# Reshaping a nanobody against an MGMT family protein

A leucine at the very end of the target chain rests against the framework of a nanobody. The target is an MGMT family protein from Thermoprotei, or possibly one domain of it, and the site extends from that leucine across largely hydrophobic helices to a strand near the start of the chain.

Target sequence: MIVLTSRGFRRAREGDYLEAIKALLLLIPIGKVVSYDDIARLLGLHPRVLGRILAKNEDAPIVPCHRVVRKSGGLGGYSIHGGVRVKKRLLELEGVRLDARGRVRPECFVSLRKKLL

Starting nanobody: DVQLVESGGGLVQPGGSLRLSCAASESIFRSPGMAWYRQGPGEQRELVAVIFSNGLITYADSVKGRFTISRDNAKNMVYLLMSNLRPEDTAVYYCNRLKGDPWGQGTQVTVSS

In silico complex, binder last:
């Protein structure tokens, strides 16, 4: 992926992706989630690479990386103190519904490419 | 108070090219990212291309290699150069920041033989 600068083009670096990811995270409404796959496809990243970059979000939970979950509804990881338990609590406080297995229910998903408009 | 003005649309044959322009207010243009969206007949509005404030660019898979987004920071302008147009590209095209509100009127692109 490329970055347009005042002097032309350069290759994108991990910091460029992190800045863009933070901007995208701020679009996710309270009570909603997006999948790792949705962000990864938008940015041309493998979901595992996205997860590693998300872990570097030092502005959590204000920049809400806890709203990124697996397409299955599984919560994935969370790098803030308290781990996935804190992620689950934040989602519940925001009104995100979880099933009996602790998975986010399908109606809480939005797409950054279609539904955040 | 006009915040977004899209222009450059029109009727074009398959394989043709168009260049869309977007004039944005400074407040909208200073957002973390500017984007082009499109809405085809009976469809939901979808993201086409993004240029982030740091210069990172991404495209929807359906337009990669055919469309080019760019920006002119001095003029608060965003552009979309569309090449090798197909009938499925027919839509109203909108420019906005990533969290879009308010919206402009858009510019109609019609690709028909």
């Amino acid at each position: 992926m490329i970055v347009l600068t005042s002097r032309g083009f350069r290759r994108a670096r991990e910091g460029d992706y992190l800045e863009a990811i933070k901007a995208l995270l701020l679009l996710i409404p309270i009570g909603k989630v997006v999948s790792y796959d949705d962000i990864a496809r938008l940015l041309g990243l493998h979901p595992r690479v996205l997860g590693r970059i998300l872990a570097k979000n030092e502005d959590a939970p204000i920049v809400p990386c806890h709203r990124v979950v697996r397409k299955s509804g599984g919560l994935g990881g969370y790098s803030i103190h308290g781990g996935v338990r804190v992620k689950k609590r934040l989602l519940e406080l925001e009104g995100v519904r979880l099933d009996a297995r602790g998975r986010v229910r399908p109606e809480c998903f939005v797409s950054l490419r279609k539904k955040l408009l | 108070d006009v915040q977004l003005v899209e222009s450059g649309g029109g009727l074009v044959q398959p394989g043709g090219s168009l260049r869309l322009s977007c004039a944005a207010s400074e407040s909208i243009f200073r957002s973390p990212g500017m984007a082009w969206y499109r809405q085809g007949p009976g469809e939901q509005r979808e993201l086409v291309a993004v240029i982030f404030s740091n210069g990172l660019i991404t495209y929807a898979d359906s337009v990669k290699g055919r469309f080019t987004i760019s920006r002119d920071n001095a003029k608060n302008m965003v552009y979309l150069l569309m090449s090798n147009l197909r009938p499925e590209d027919t839509a109203v095209y909108y420019c906005n920041r990533l969290k879009g509100d308010p919206w402009g009127q858009g510019t109609q692109v019609t690709v028909s033989s």

All structures and outcomes here are computed, and none has been tested in the laboratory. Residues are numbered sequentially along each chain, without an antibody numbering scheme.

Initially, the binder's CDR2 supplies most of the contacts: Gly55 and Ile57 pair with the target's strand, while Phe52, Asn54, Leu56 and Thr58 meet its helices. The binder's Pro32 in CDR1 touches target Ala23, and its Lys99 in CDR3 touches target Leu27. Each step makes replacements in the running best and is compared with it.

## Step 1: Gly55 to Tyr and Lys99 to Glu

Predicted affinity is far lower. The binder loses its well-defined position, in which Gly55 forms a backbone hydrogen bond with target Leu4 and Lys99 lies against target Leu27. Either the added bulk or the reversed charge could be responsible. The starting design remains the running best.

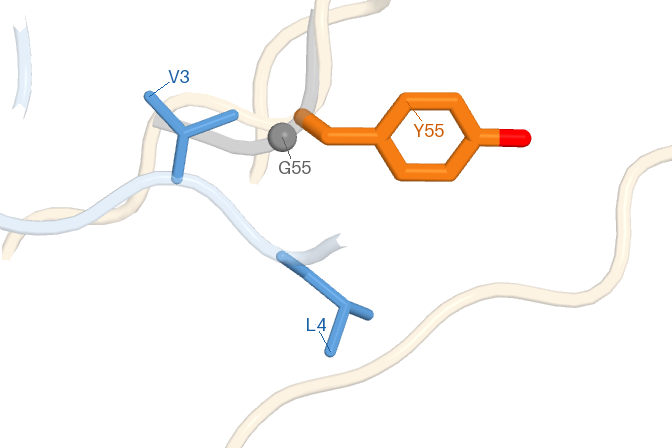
Gly55 to Tyr near target Val3 and Leu4, with the old side chain in gray, the new one in orange and target residues in blue. In every panel, a dashed line is a polar contact in that particular model; the description keeps to bonds found in a majority of the models.

## Step 2: Gly55 to Tyr and Ile57 to Thr

This pair ranks higher and becomes the running best. Tyr55 trades the backbone bond for packing against target Leu4 and Thr5. Thr57 loses isoleucine's backbone bond to target Ile2 and only grazes Met1. Elsewhere, binder Asn54 and Thr58 gain packing on target Asp16 and Leu42, while binder Arg45 and Trp103 leave target Leu117.

Neither replacement can take sole credit. Tyrosine evidently can fit at 55, which casts suspicion on Glu99 in step 1.

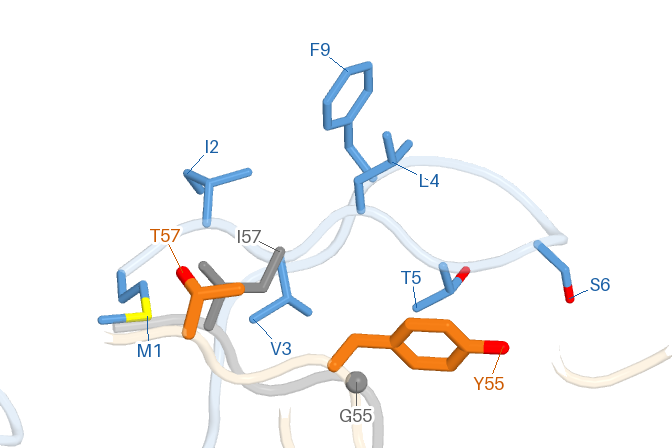
Gly55 to Tyr and Ile57 to Thr beside target Met1, Ile2, Leu4 and Thr5.

## Step 3: Leu98 to Met

The predicted effect is positive, and Met98 is carried forward. In CDR3, leucine only brushes target Leu24 and Leu27, whereas methionine settles against target Leu117. Its flexible, unbranched chain probably reaches this hydrophobic partner more easily.

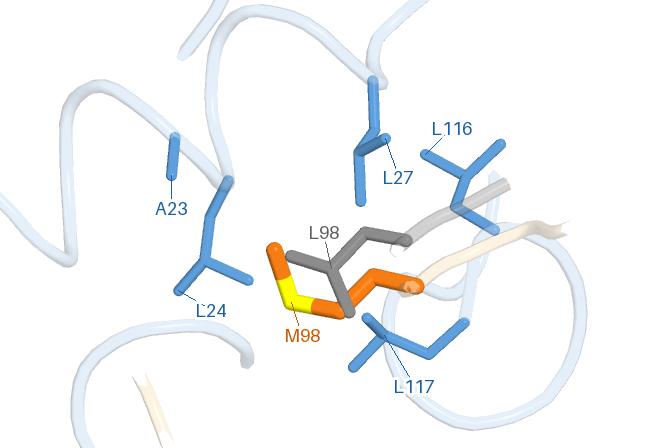
Leu98 to Met among target Leu24, Leu27 and Leu117.

## Step 4: Phe52 to Ile and Leu56 to Ile

The variant is a much poorer predicted binder and is dropped. Phe52 normally covers target Ala20, Leu24 and Leu43, and Leu56 fits among target Met1, Val3, Asp16 and Tyr17. With two isoleucines, no reliable binding arrangement emerges. Both positions stay hydrophobic, so shape seems to matter at one or both.

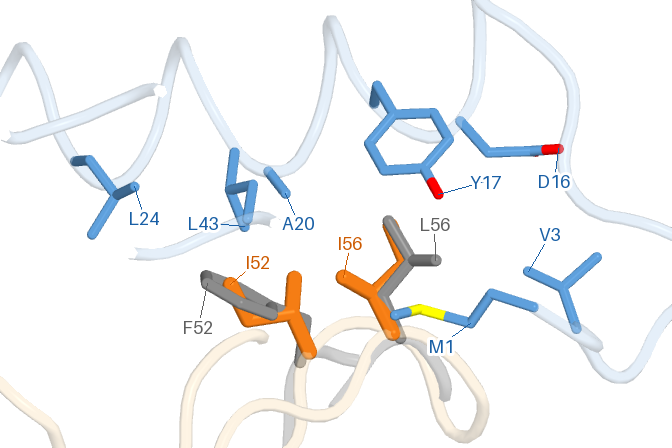
Phe52 to Ile and Leu56 to Ile, overlaid on the earlier pose, near target Val3, Tyr17, Ala20 and Leu24.

## Step 5: Tyr55 to Asn

Predicted affinity is about the same, so Tyr55 stays. Like tyrosine, asparagine packs against target Leu4, and it adds hydrogen bonds to that residue's backbone. Binder Thr57 also bonds to the backbone of target Ile2, while binder Leu56 loses target Asp16. The extra hydrogen bonds bring no net gain, perhaps because they replace bonds to water.

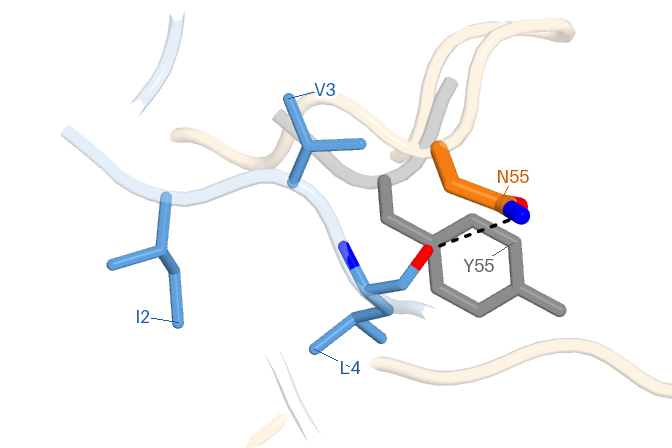
Tyr55 to Asn beside target Ile2, Val3 and Leu4.

## Step 6: Phe52 to Lys and Tyr55 to Phe

These replacements are expected to hurt severely and are discarded. The model cannot place the binder with confidence. Phenylalanine at 55 merely removes a hydroxyl from the ring beside target Leu4. Lysine at 52 brings a charge to the nonpolar patch of target Ala20, Leu24 and Leu43, making it the likelier cause, though it is not tested alone.

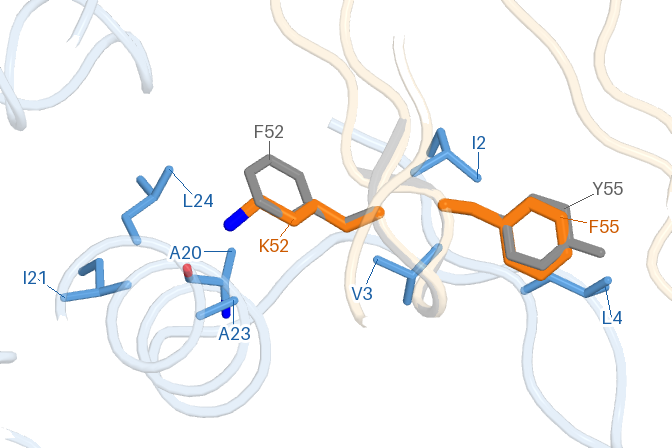
Phe52 to Lys and Tyr55 to Phe, overlaid on the earlier pose, near target Leu4, Ala20 and Leu24.

## Step 7: Phe52 to Ser

This variant ranks far lower, and Phe52 is retained. Serine is too small and polar to cover target Ala20, Leu24 and Leu43, and the binder's placement becomes uncertain. As a single replacement, it suggests that the ring is an anchor whose loss could also explain steps 4 and 6.

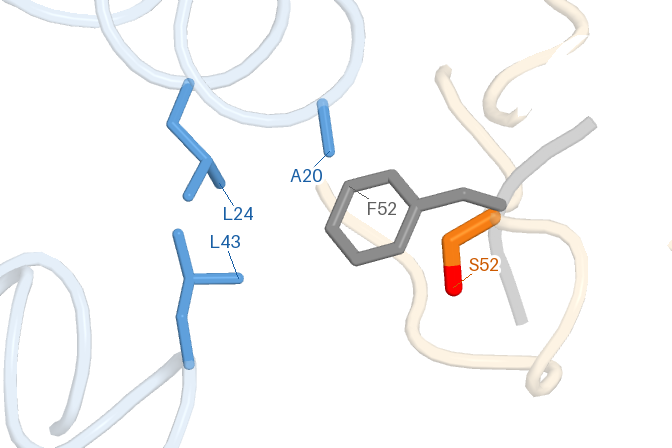
Phe52 to Ser facing target Ala20, Leu24 and Leu43.

## Step 8: Tyr55 to Glu and Thr58 to Ser

Predicted affinity is lower, and neither replacement is kept. Glu55 only skims target Val3, Leu4 and Thr5, giving up tyrosine's packing on Leu4. Ser58 preserves threonine's packing and backbone hydrogen bond with target Leu42, but binder Leu56 and Lys99 lose target Asp16 and Leu116, respectively. A charge beside the hydrophobic strand may be unfavorable, as may the missing methyl group at 58.

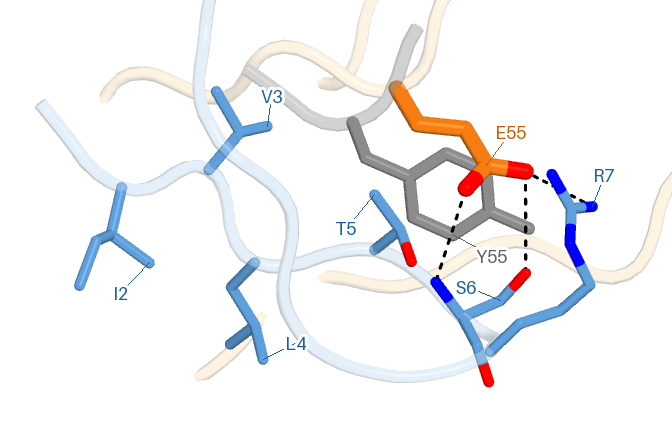
Tyr55 to Glu alongside target Val3, Leu4 and Thr5.

## Step 9: Lys99 to Leu

Leucine makes a poorer predicted binder, so lysine stays. In the running best, Lys99 lies against target Leu116. Leucine contacts target Leu27 instead, as binder Met98 now does too. Pairing two leucines looks sensible, but lysine may suit this spot because its long chain can pack while its charged tip stays in water.

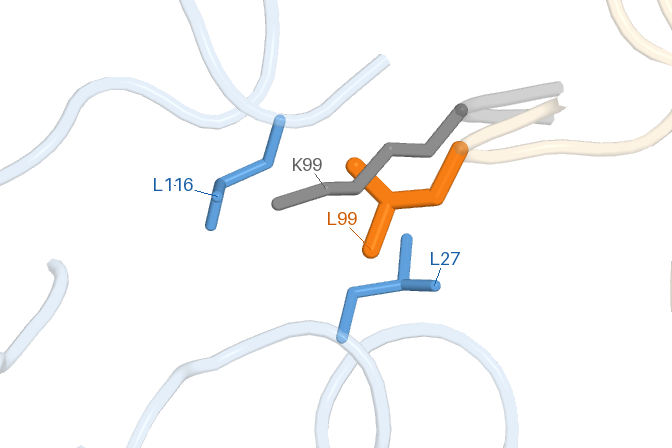
Lys99 to Leu near target Leu27 and Leu116.

## Step 10: Lys99 to Phe

The predicted effect is strongly negative, and the replacement is dropped. The ring leaves target Leu116 for Leu27, Ile28, Val110 and Leu112, and the whole binder shifts. Its framework gains backbone bonds to target Arg113 and Lys115, but its Tyr37 and Leu47 lose target Leu117. The new contacts apparently come at the cost of a better overall fit.

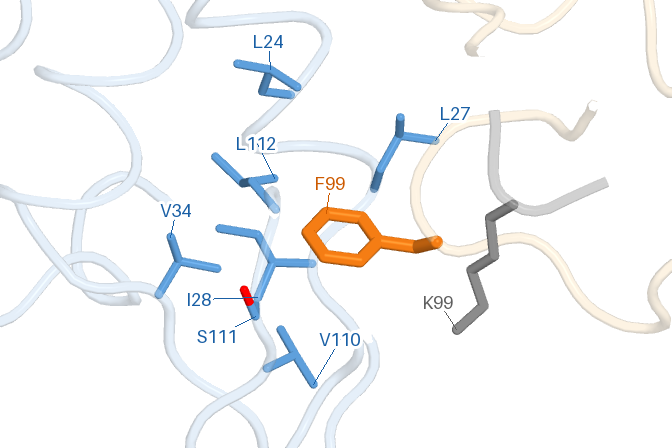
Lys99 to Phe with target Leu27, Ile28, Val110 and Leu112.

## Step 11: Pro32 to Val

Predicted affinity is much lower, so Pro32 remains. Proline rests on target Ala23, whereas valine yields no dependable complex. That small contact hardly explains so large an effect; proline's rigid ring may also hold CDR1 in shape.

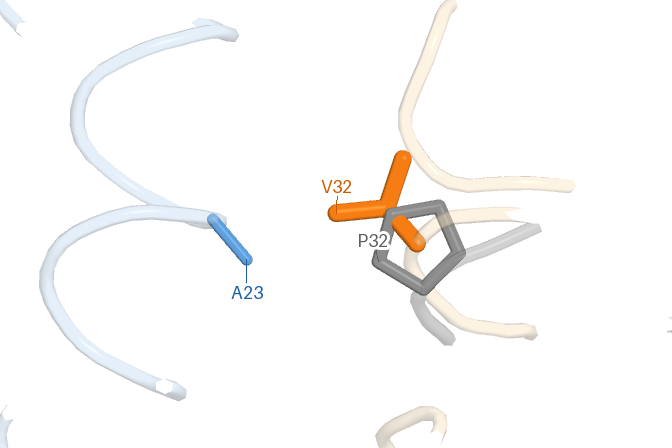
Pro32 to Val next to target Ala23.

## Step 12: Asn54 to Leu and Thr58 to Phe

The pair ranks far lower and is set aside. The binder has no convincing position, so its new contacts cannot be read. Leucine's side chain cannot reproduce the hydrogen bond from Asn54 to the backbone of target Asp16. Phenylalanine removes the Thr58 hydroxyl and may crowd target Leu42. The two effects cannot be separated.

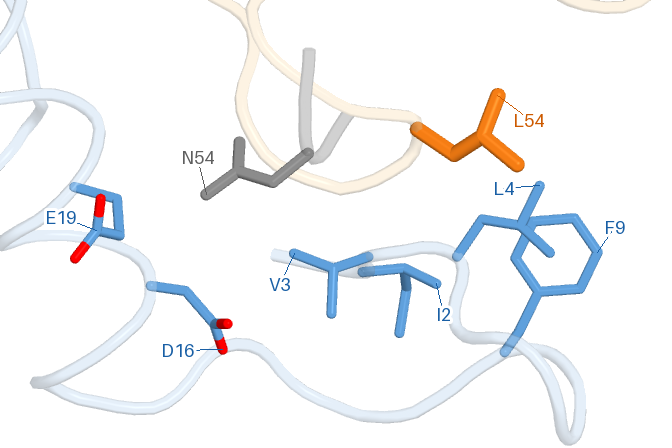
Asn54 to Leu, overlaid on the earlier pose, near target Asp16 and Glu19.

## Step 13: Tyr55 to Ala

The ranking is essentially unchanged, and the running best keeps tyrosine. Alanine touches target Thr5 in place of Leu4. Since alanine, asparagine and tyrosine fare alike, the ring appears dispensable and is unlikely to explain the gain in step 2.

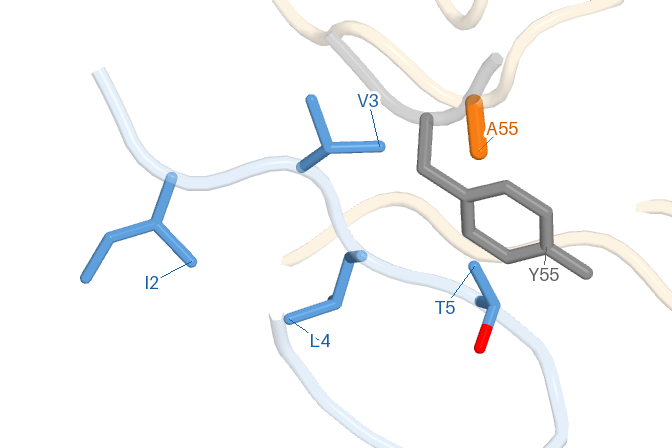
Tyr55 to Ala beside target Leu4 and Thr5.

## Step 14: Thr57 to Phe

Phenylalanine is expected to hurt badly, and Thr57 stays. Threonine makes only glancing contact with target Met1, yet the variant cannot be reliably positioned. Lost contacts do not account for this. The ring may be too bulky beside the target's strand, or it may disturb CDR2 itself.

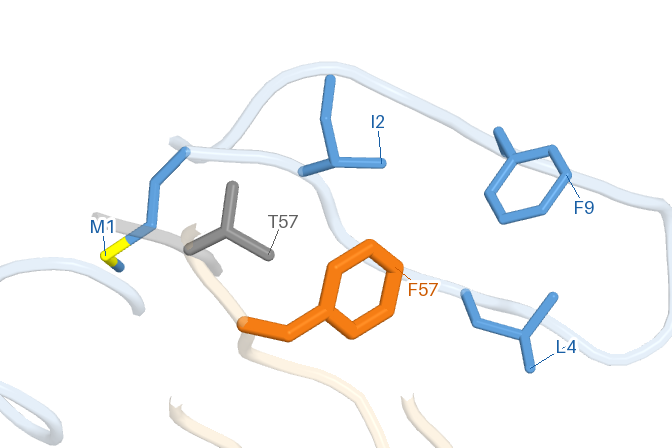
Thr57 to Phe near target Met1, Ile2, Leu4 and Phe9.

## Step 15: Leu56 to Tyr

The result is a far poorer predicted binder, and leucine is retained. Leu56 occupies a pocket formed by target Met1, Val3, Asp16 and Tyr17. With tyrosine, the model finds no trustworthy arrangement, suggesting that the pocket cannot take a larger ring with a polar tip.

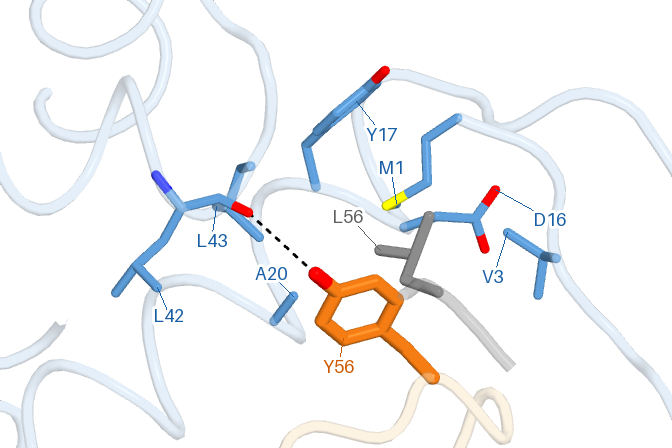
Leu56 to Tyr among target Met1, Val3, Asp16 and Tyr17.

## Step 16: Thr58 to Ile

Predicted affinity is higher, and Ile58 joins the running best. Isoleucine gives up threonine's hydrogen bond to the backbone of target Leu42 but packs against both Leu42 and Leu43. Binder Phe52 meanwhile exchanges target Leu43 for Ala23. Covering the two leucines with a compact hydrophobic side chain seems worth more than the bond, so the trouble in step 12 probably lies with ring size or with Leu54.

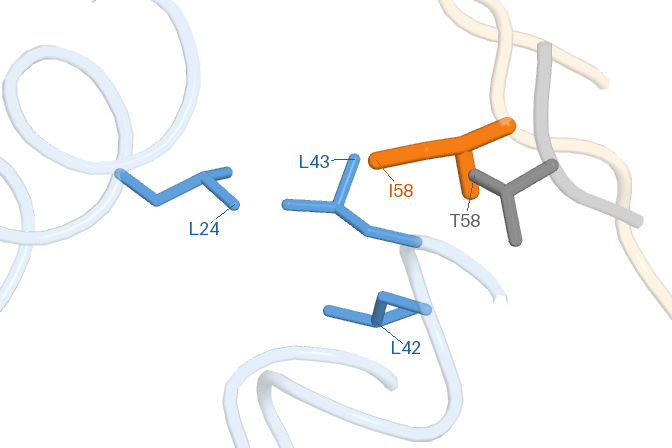
Thr58 to Ile against target Leu42 and Leu43.

## Step 17: Tyr55 to Gly and Leu56 to Pro

The predicted effect is sharply negative, and both replacements are dropped. The binder shifts as Gly55 swaps packing on target Val3, Leu4 and Thr5 for a backbone bond to Leu4, and Thr57 bonds to target Ile2. Pro56 keeps target Met1 and Val3 but loses Ala12, Asp16 and Tyr17, and binder Asn54 also loses target Asp16. Since the starting design accommodates Gly55, the short, rigid proline is the likelier cause.

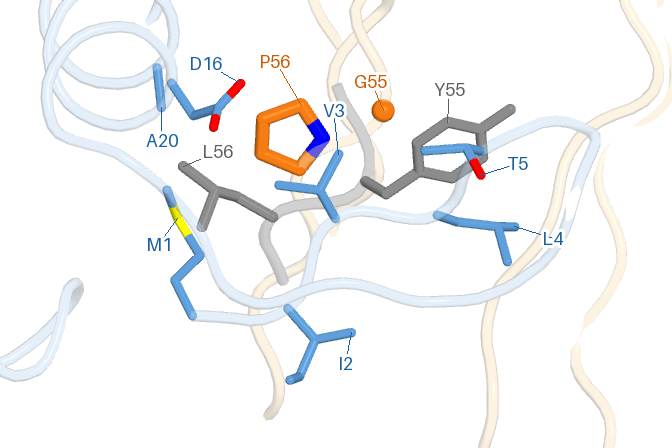
Tyr55 to Gly and Leu56 to Pro near target Met1, Val3, Leu4 and Asp16.

## The resulting design

The best design comes from step 16 and carries Gly55 to Tyr, Ile57 to Thr, Thr58 to Ile and Leu98 to Met. It ranks far higher than the starting nanobody, and its interface is predicted with confidence.

Final nanobody: DVQLVESGGGLVQPGGSLRLSCAASESIFRSPGMAWYRQGPGEQRELVAVIFSNYLTIYADSVKGRFTISRDNAKNMVYLLMSNLRPEDTAVYYCNRMKGDPWGQGTQVTVSS

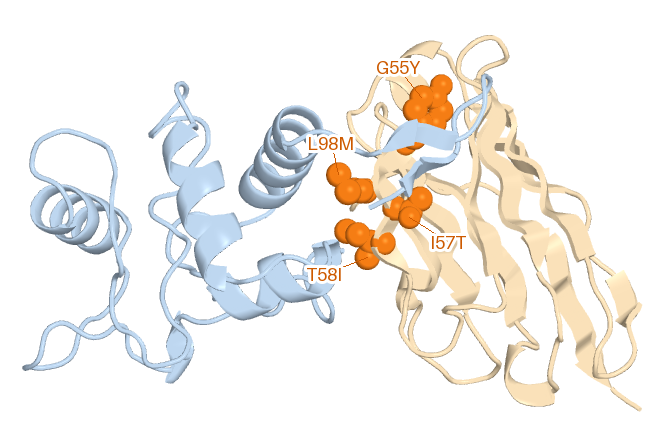
The final complex, with the target in pale blue, the binder in pale orange and the side chains that differ from the start as orange spheres.

## What this target wants from a binder

The predictions favor closely fitted hydrophobic side chains in the binder's CDR2: an aromatic Phe52 over target Ala20, Ala23 and Leu24, Leu56 in the pocket between target Val3 and Tyr17, and Ile58 against target Leu42 and Leu43. Binder Asn54 adds hydrogen bonds to target Arg10 and Asp16, though its value is not isolated. Position 55 accepts neutral residues of varied size, while 57 does better with threonine than with phenylalanine.

Outside CDR2, the predictions favor Pro32 against target Ala23, the flexible Lys99 beside target Leu27 and Leu116, and Met98 joining the framework's Tyr37 and Leu47 around target Leu117.

They argue against removing the ring at 52, replacing the proline at 32, putting large rings at 56 or 57, and making 99 hydrophobic. Proline at 56 and glutamate at 55 or 99 are also suspect, although each appears only in a pair. Extra hydrogen bonds or contacts are not expected to help if they cost the binder its close hydrophobic fit.